The target was a bacterial alpha-amylase, and the binder was a nanobody (VHH). The site was a mostly helical surface beside the target's C-terminal tail, where hydrophobic side chains lay among charged ones.

Target sequence: MSGLSLRATDLLRTQVGKLPAEAREEARKVLDLESRIAYILRSFLARRINTTRIRVHGDYHLGQVLYTGHDFVIIDFEGEPTRTLYERRLKRLAMRDVAGMLRSFSYASQAALRSQEAAKLPGLQAWARFWVDSVSAVFLKSYLATAGNASWVPQNQDDLELQLTTMLLEKALYELRYELNLRPDWVRIPLRGILDLVVPA

Starting nanobody: QVQLVESGGGLVRTGGSLRLSCAASGSIFTRYAMKWYRQAPGLQREWIATIAGDGKVEYASSVEGRFTGSRENEETVYLYLNNLEPEDTAVYYCEVTLRLLGKSYWGQGTQVTVSS

In silico complex, binder last:
Amino acid sequence: MSGLSLRATDLLRTQVGKLPAEAREEARKVLDLESRIAYILRSFLARRINTTRIRVHGDYHLGQVLYTGHDFVIIDFEGEPTRTLYERRLKRLAMRDVAGMLRSFSYASQAALRSQEAAKLPGLQAWARFWVDSVSAVFLKSYLATAGNASWVPQNQDDLELQLTTMLLEKALYELRYELNLRPDWVRIPLRGILDLVVPA
Amino acid sequence: QVQLVESGGGLVRTGGSLRLSCAASGSIFTRYAMKWYRQAPGLQREWIATIAGDGKVEYASSVEGRFTGSRENEETVYLYLNNLEPEDTAVYYCEVTLRLLGKSYWGQGTQVTVSS
Repeated sequence: MSGLSLRATDLLRTQVGKLPAEAREEARKVLDLESRIAYILRSFLARRINTTRIRVHGDYHLGQVLYTGHDFVIIDFEGEPTRTLYERRLKRLAMRDVAGMLRSFSYASQAALRSQEAAKLPGLQAWARFWVDSVSAVFLKSYLATAGNASWVPQNQDDLELQLTTMLLEKALYELRYELNLRPDWVRIPLRGILDLVVPA
Repeated sequence: QVQLVESGGGLVRTGGSLRLSCAASGSIFTRYAMKWYRQAPGLQREWIATIAGDGKVEYASSVEGRFTGSRENEETVYLYLNNLEPEDTAVYYCEVTLRLLGKSYWGQGTQVTVSS
């Protein structure tokens, strides 16, 4: 069983009482779903998805800039040299890099909302959710169109779904532990990320 | 790869009952909503029920009160067809859509025939 999952949920359990009411409710839901989180992670290990491994390039600048400064950087795909360079970089992304980028969209949306007045937040959260879903779908479609036949990308669609779900979940659990330790007022972002993956549809 | 197999169809008289099942195989690792559709000859495919991952069921108005859906587990759902009418004659299909990738998987269908 993933040690990351156990460490993140154990830390959450010790701190849940100190969280604001809205984050506390989401934290309780995550804790109630701990066995489902474990089930997903075990399903990935049991599947033994056979792909080649490539280096995780945490140095894709746009994704790295988002995490270090919490600023959003929009990729410009105008022009032939820019588009060709973008496509070449996409072909080299490991699935963990893809998961990292998808998670960065959620953070960018919430960072943008932190400058907004509280009275406007409910409507803006709906638009932020729509934006995250839309950008994520476009990015994932572009990645698969460019790199989908690569030896490190599962060719079976349900294997790909499980691998991506697992890597998003691992990343969100890492974020949860990070935010609980350093930025407790940010914990709702990884909490929602976990719930989006594990709450039954 | 996800595969769906419907079963339980057959020939019944008006007023009769059947239990349909849909079994998923392959990489079902999260509880997806599983949907029931039907297609009568010469008509378009019609949504009839959604069995959510948490077991809640929504019904089309045409079957509400007569059909009952339930979820046994991650991989298996049932549709109980009661008080069947000739208009219920159709091939019944189940469907799953992947959460992240959006790909839909369909079963081969099971025939339900309701005689007068």

Nothing was measured at the bench, so every structure and outcome described here is a computed prediction. Residues are numbered sequentially along each chain, with no antibody numbering scheme.

At the start, the backbones of CDR3 residues R99, L100 and L101 and the side chain of CDR1 residue Y32 hydrogen-bonded to target E161. Binder L100 also lay against target L164, T165 and L168, while framework E74 paired with target R36. Each candidate was made from, and compared with, the best design so far, called the parent sequence.

The first candidate combined L101->W with Y105->H and was predicted to bind far worse. Binder L101 had rested against target Q157, L160 and E161, whereas Y105 only grazed the surface. The altered nanobody could not be placed reliably. Tryptophan may have been too bulky at 101, but there were no new contacts to confirm it, and both changes were dropped.

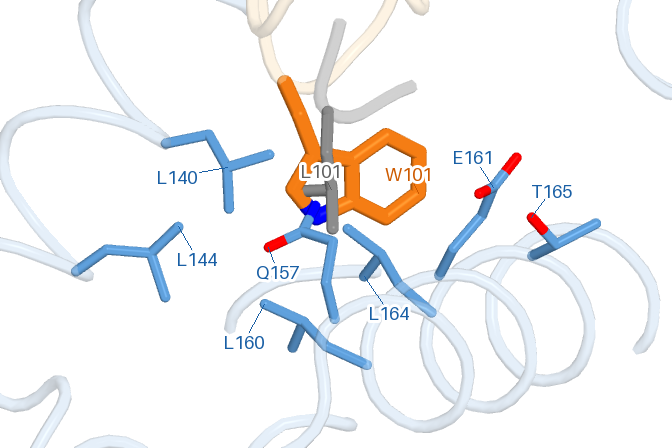
L101->W near target L140, L144, Q157, L160 and E161, with the old side chain gray, the new one orange and target residues blue. In every panel, a dashed line is a polar contact in that particular model; the description keeps to bonds found in a majority of the models.

With S27->D and L100->F, predicted binding was stronger. In CDR1, a serine that had hardly reached the target became an aspartate that formed a salt bridge with target R47, despite the nearby negative charge of target D158. In CDR3, phenylalanine kept the leucine's contacts and extended to target L140, plausibly covering the hydrophobic patch more fully. Either change could have supplied the gain, and both entered the parent sequence.

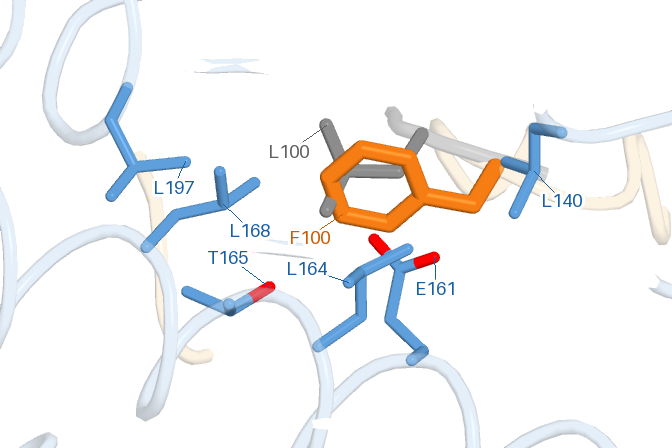
L100->F among target L140, E161, L164, T165, L168 and L197.

Together, R31->Y, R99->H and L101->I were expected to enhance affinity. Tyrosine kept the backbone hydrogen bond that R31 had by then formed with target V198, and lay against that valine as well as V199. Histidine gave up the arginine's contacts with target D196 and L197. Isoleucine lost target L144 but restored a backbone hydrogen bond to E161. The gains may have outweighed a cost at 99, and all three changes were carried forward.

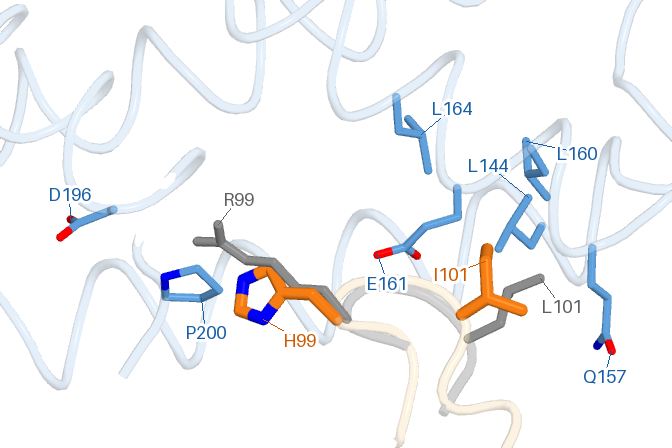
L101->I and R99->H with target L144, Q157, L160, E161, D196 and P200.

The pair G53->K and F100->S was predicted to be severely damaging. Binder G53, in CDR2, had shared a backbone hydrogen bond with target P200, and F100 had touched four target leucines. No dependable binding arrangement emerged. Serine probably left the leucine patch uncovered, while lysine may have crowded a close backbone approach. The parent sequence stood.

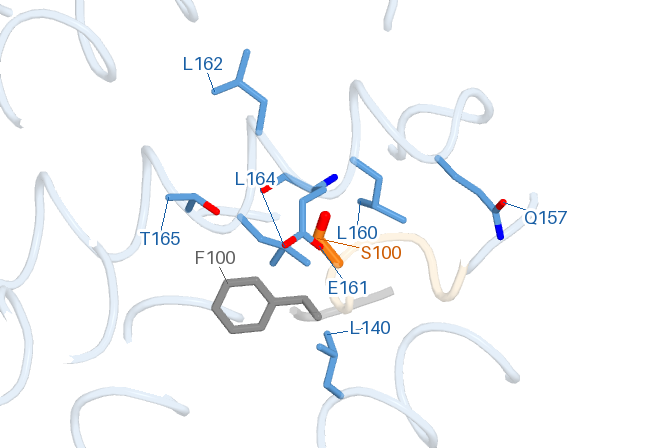
F100->S laid onto the parent sequence's pose, near target L140, L160, E161, L164 and T165.

A candidate carrying M34->K and H99->R was expected to be a stronger binder. Neither residue at 34 made a lasting target contact. The returning arginine kept the backbone bond to target E161, leaned on P200 and reached D133 for a salt bridge that histidine had lacked. That pairing was a plausible source of the gain, although CDR1 also shifted, with binder I28 replacing F29 against target Y39 and S43. This candidate became the parent sequence.

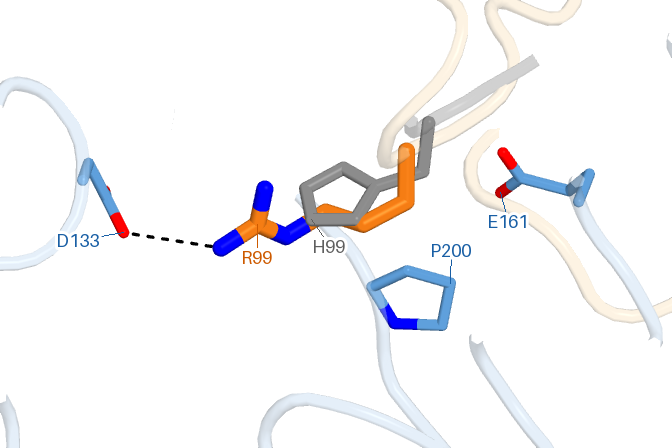
H99->R with target D133, E161 and P200.

Predicted binding was much weaker after Y32->Q and G53->P, so neither was kept. Glutamine lost the tyrosine's hydrogen bond to target E161 and scarcely reached P200. Proline touched target R36, V199 and P200 but lacked the glycine's backbone bond to R36. Its added packing apparently could not make up for the lost hydrogen bonds.

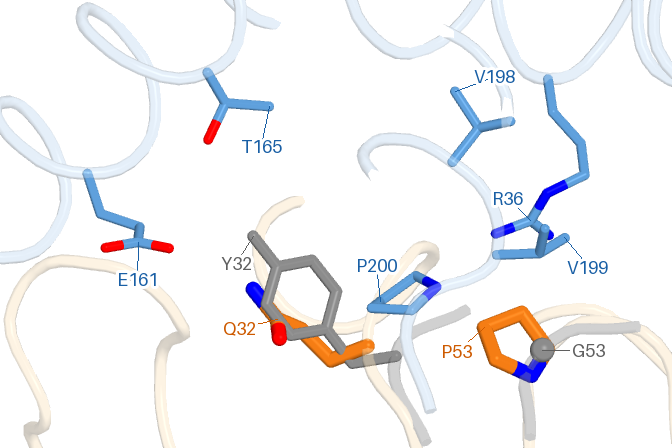
G53->P and Y32->Q near target R36, E161, V199 and P200.

Next came Y31->W with I101->K, which was expected to reduce affinity sharply and was set aside. Binder Y31 had spanned target R36 and I40 on one helix and V198 and P200 near the C-terminus. Tryptophan added Y39 but let go of the latter pair. Lysine still lay along target Q157 and L160, yet lost the isoleucine's packing and backbone bond with E161 and formed no salt bridge in return.

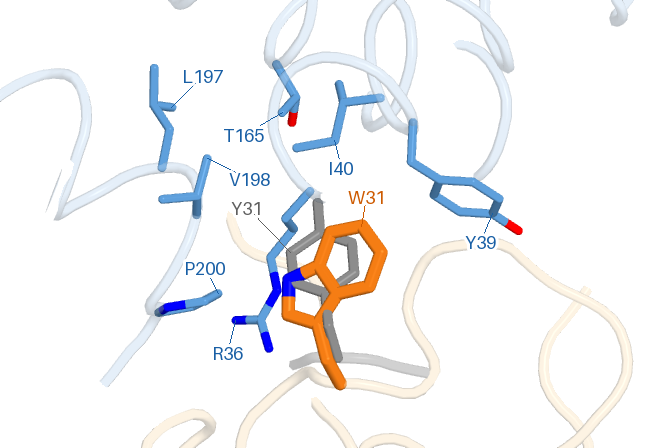
Y31->W among target R36, Y39, I40, V198 and P200.

The candidate with I28->V, D54->P and L98->A was predicted to bind far worse. The shorter valine left target Y39 and S43 for I40 and T165, keeping L162. Proline removed the aspartate's salt bridge to target K29 and made no steady contact of its own, while alanine still touched target E161 as leucine had. The lost charge pair was one likely cost, and the parent sequence was retained.

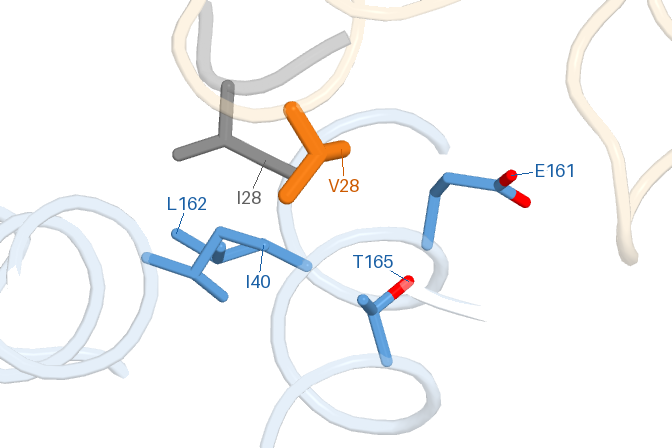
I28->V near target I40, E161, L162 and T165, with the old binder laid onto the new pose.

Introducing Y31->V and Y32->M gave what was expected to be a much weaker binder. Of the target residues around Y31, valine reached only R36. Methionine stayed against target P200 but could not replace the hydrogen bond from Y32 to target E161. The tyrosines seemed to offer reach and polarity that these side chains lacked, and both stayed.

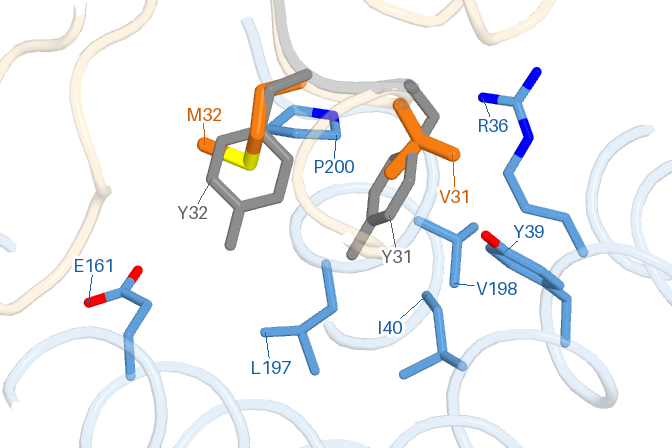
Y31->V and Y32->M with target R36, I40, E161, V198 and P200.

For D27->L with Y105->H, predicted binding was weaker, and the parent sequence was unchanged. Leucine lay against target R47 and gained a backbone bond to Y39, but could not form the aspartate's salt bridge. Histidine preserved the tyrosine's hydrogen bond to target D158, which made the missing charge at 27 the likelier cause.

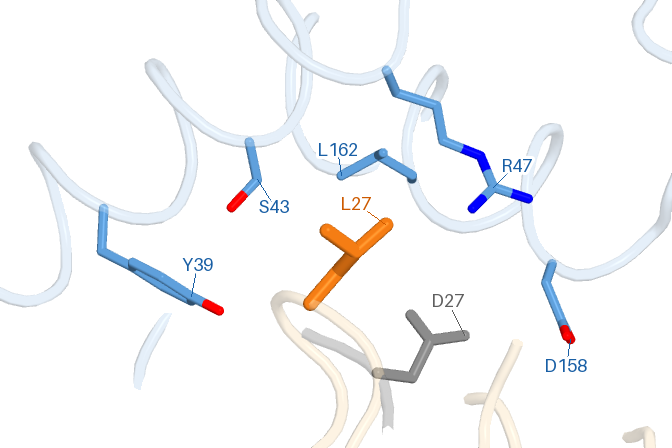
D27->L beside target Y39, S43, R47, D158 and L162.

Combining Y31->W, D54->E and F100->V was predicted to be highly damaging. This time tryptophan retained target P200 and hydrogen-bonded to the V198 backbone. Glutamate, however, lost the salt bridge to target K29 despite keeping the charge, and valine fell short of target L140 and L197, which phenylalanine had reached. Side-chain length may therefore have mattered at both 54 and 100. None of the three was adopted.

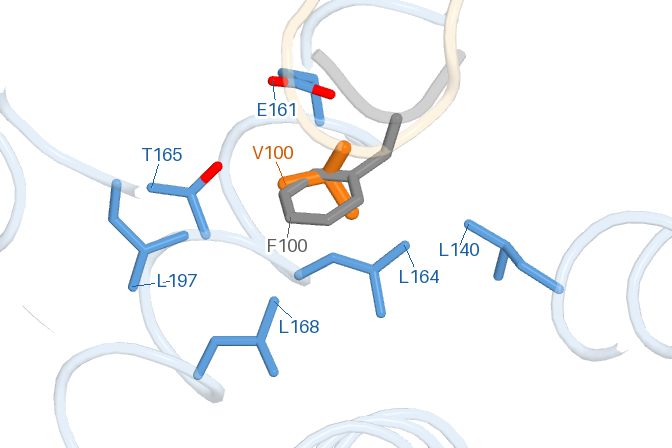
F100->V among target L140, E161, L164, T165, L168 and L197.

Y31->F and A33->N were together expected to reduce affinity greatly and were discarded. Phenylalanine touched the same target residues as tyrosine, and asparagine added a hydrogen bond to the backbone of target P200, which alanine had only brushed. These local contacts did not explain the result, although elsewhere binder D54 lost its pairing with target K29.

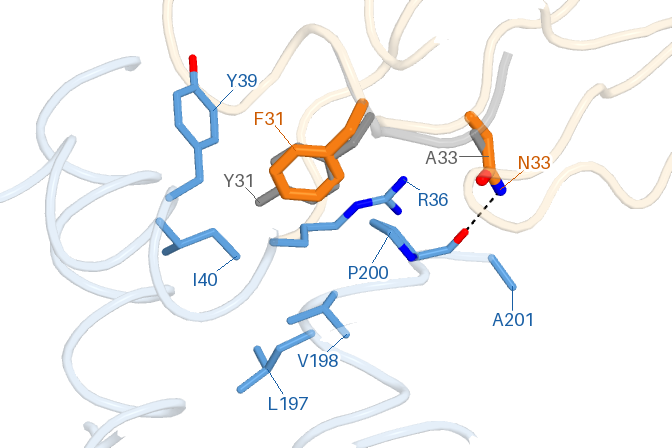
Y31->F and A33->N near target R36, I40, V198, P200 and A201.

With F29->D and L98->I, the nanobody was predicted to bind much worse. Binder F29 had lain against target D158 and E161, and L98 against that same glutamate. The new complex was too uncertain to interpret, but repulsion between the introduced aspartate and those two acids was a reasonable guess. Neither change went forward.

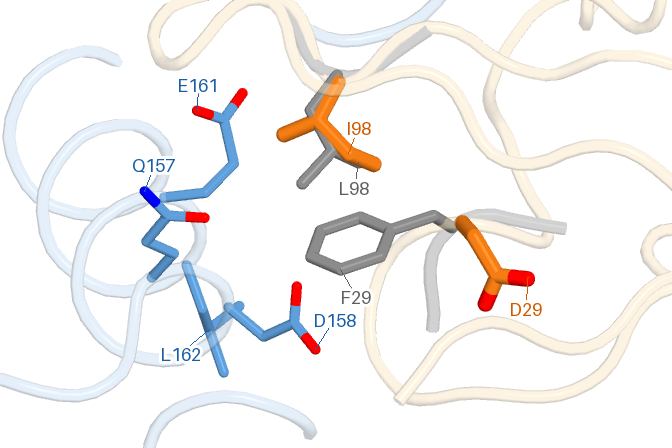
L98->I and F29->D beside target Q157, D158, E161 and L162.

The combination of L98->R and R99->P was expected to make a far weaker binder and was not retained. Arginine at 98 kept the leucine's contact with target E161 and added a salt bridge to D158. Proline at 99 lost the salt bridge to target D133 and, having no backbone NH, could not donate a hydrogen bond to E161. Binder Y32 lost its bond to that glutamate too, suggesting wider disruption around it.

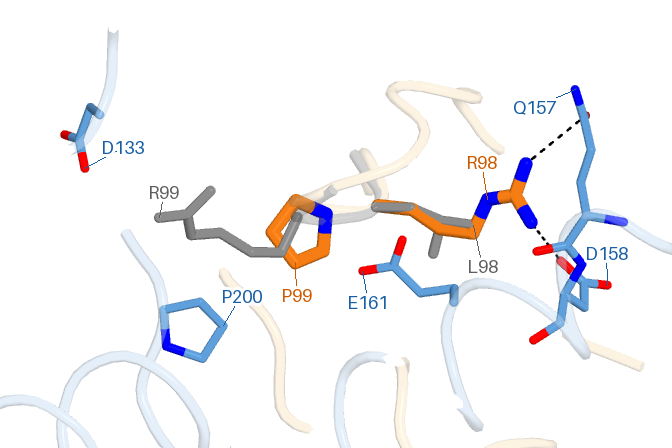
L98->R and R99->P with target D133, Q157, D158, E161 and P200.

Predicted binding was weaker with Y31->H and R99->Y. Histidine kept target R36 and hydrogen-bonded to the V198 backbone, but no longer lay against I40, V198 or P200. Tyrosine at 99 preserved the contacts with target E161 and P200 but not the salt bridge to D133, and binder D54 also parted from target K29. Reduced packing and lost charge pairs could both have contributed, and the changes were dropped.

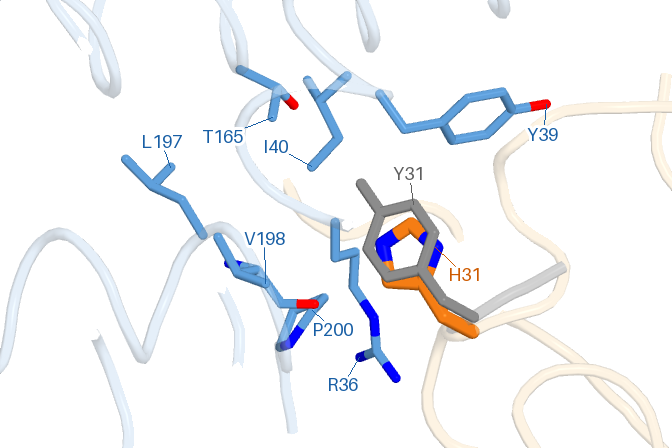
Y31->H among target R36, Y39, I40, V198 and P200.

The best design overall was the fifth candidate, which was predicted to bind far better than the starting nanobody. It carried S27->D, R31->Y, M34->K, L100->F and L101->I, with position 99 back at its original arginine.

Final nanobody: QVQLVESGGGLVRTGGSLRLSCAASGDIFTYYAKKWYRQAPGLQREWIATIAGDGKVEYASSVEGRFTGSRENEETVYLYLNNLEPEDTAVYYCEVTLRFIGKSYWGQGTQVTVSS

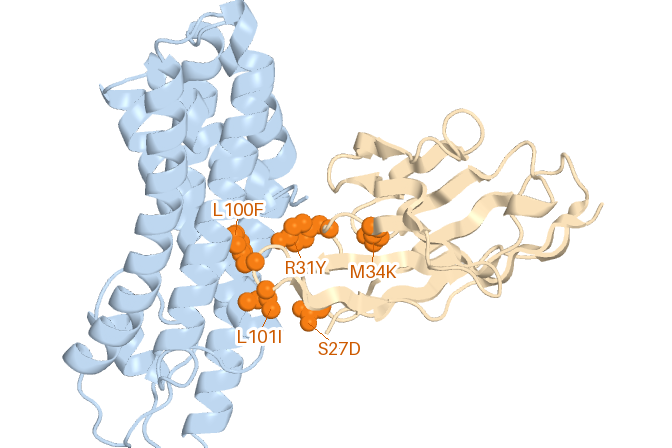
The final complex, with the target pale blue, the binder pale orange and side chains that differ from the start as orange spheres.

The predictions favored a binder built around target E161, with hydrogen bonds from the CDR3 backbone at 99 to 101 and from Y32. They favored a large hydrophobic side chain at binder 100, where phenylalanine covered target L140, L164, L168 and L197, along with medium aliphatic residues at 28, 98 and 101 and a tyrosine at 31 spanning helix and tail. Around this core, binder D27, D54, E74 and R99 paired with target R47, K29, R36 and D133, respectively.

Because changes always came in groups, each positional preference remains an inference. With that caution, the predictions argued against small residues at binder 100, proline at 99, tryptophan or lysine at 101, an acid at 29, and replacing Y31, Y32 or G53. They also favored preserving the outer salt bridges, particularly that from binder D54 to target K29, which disappeared in several candidates with weaker predicted binding even when D54 itself was unchanged.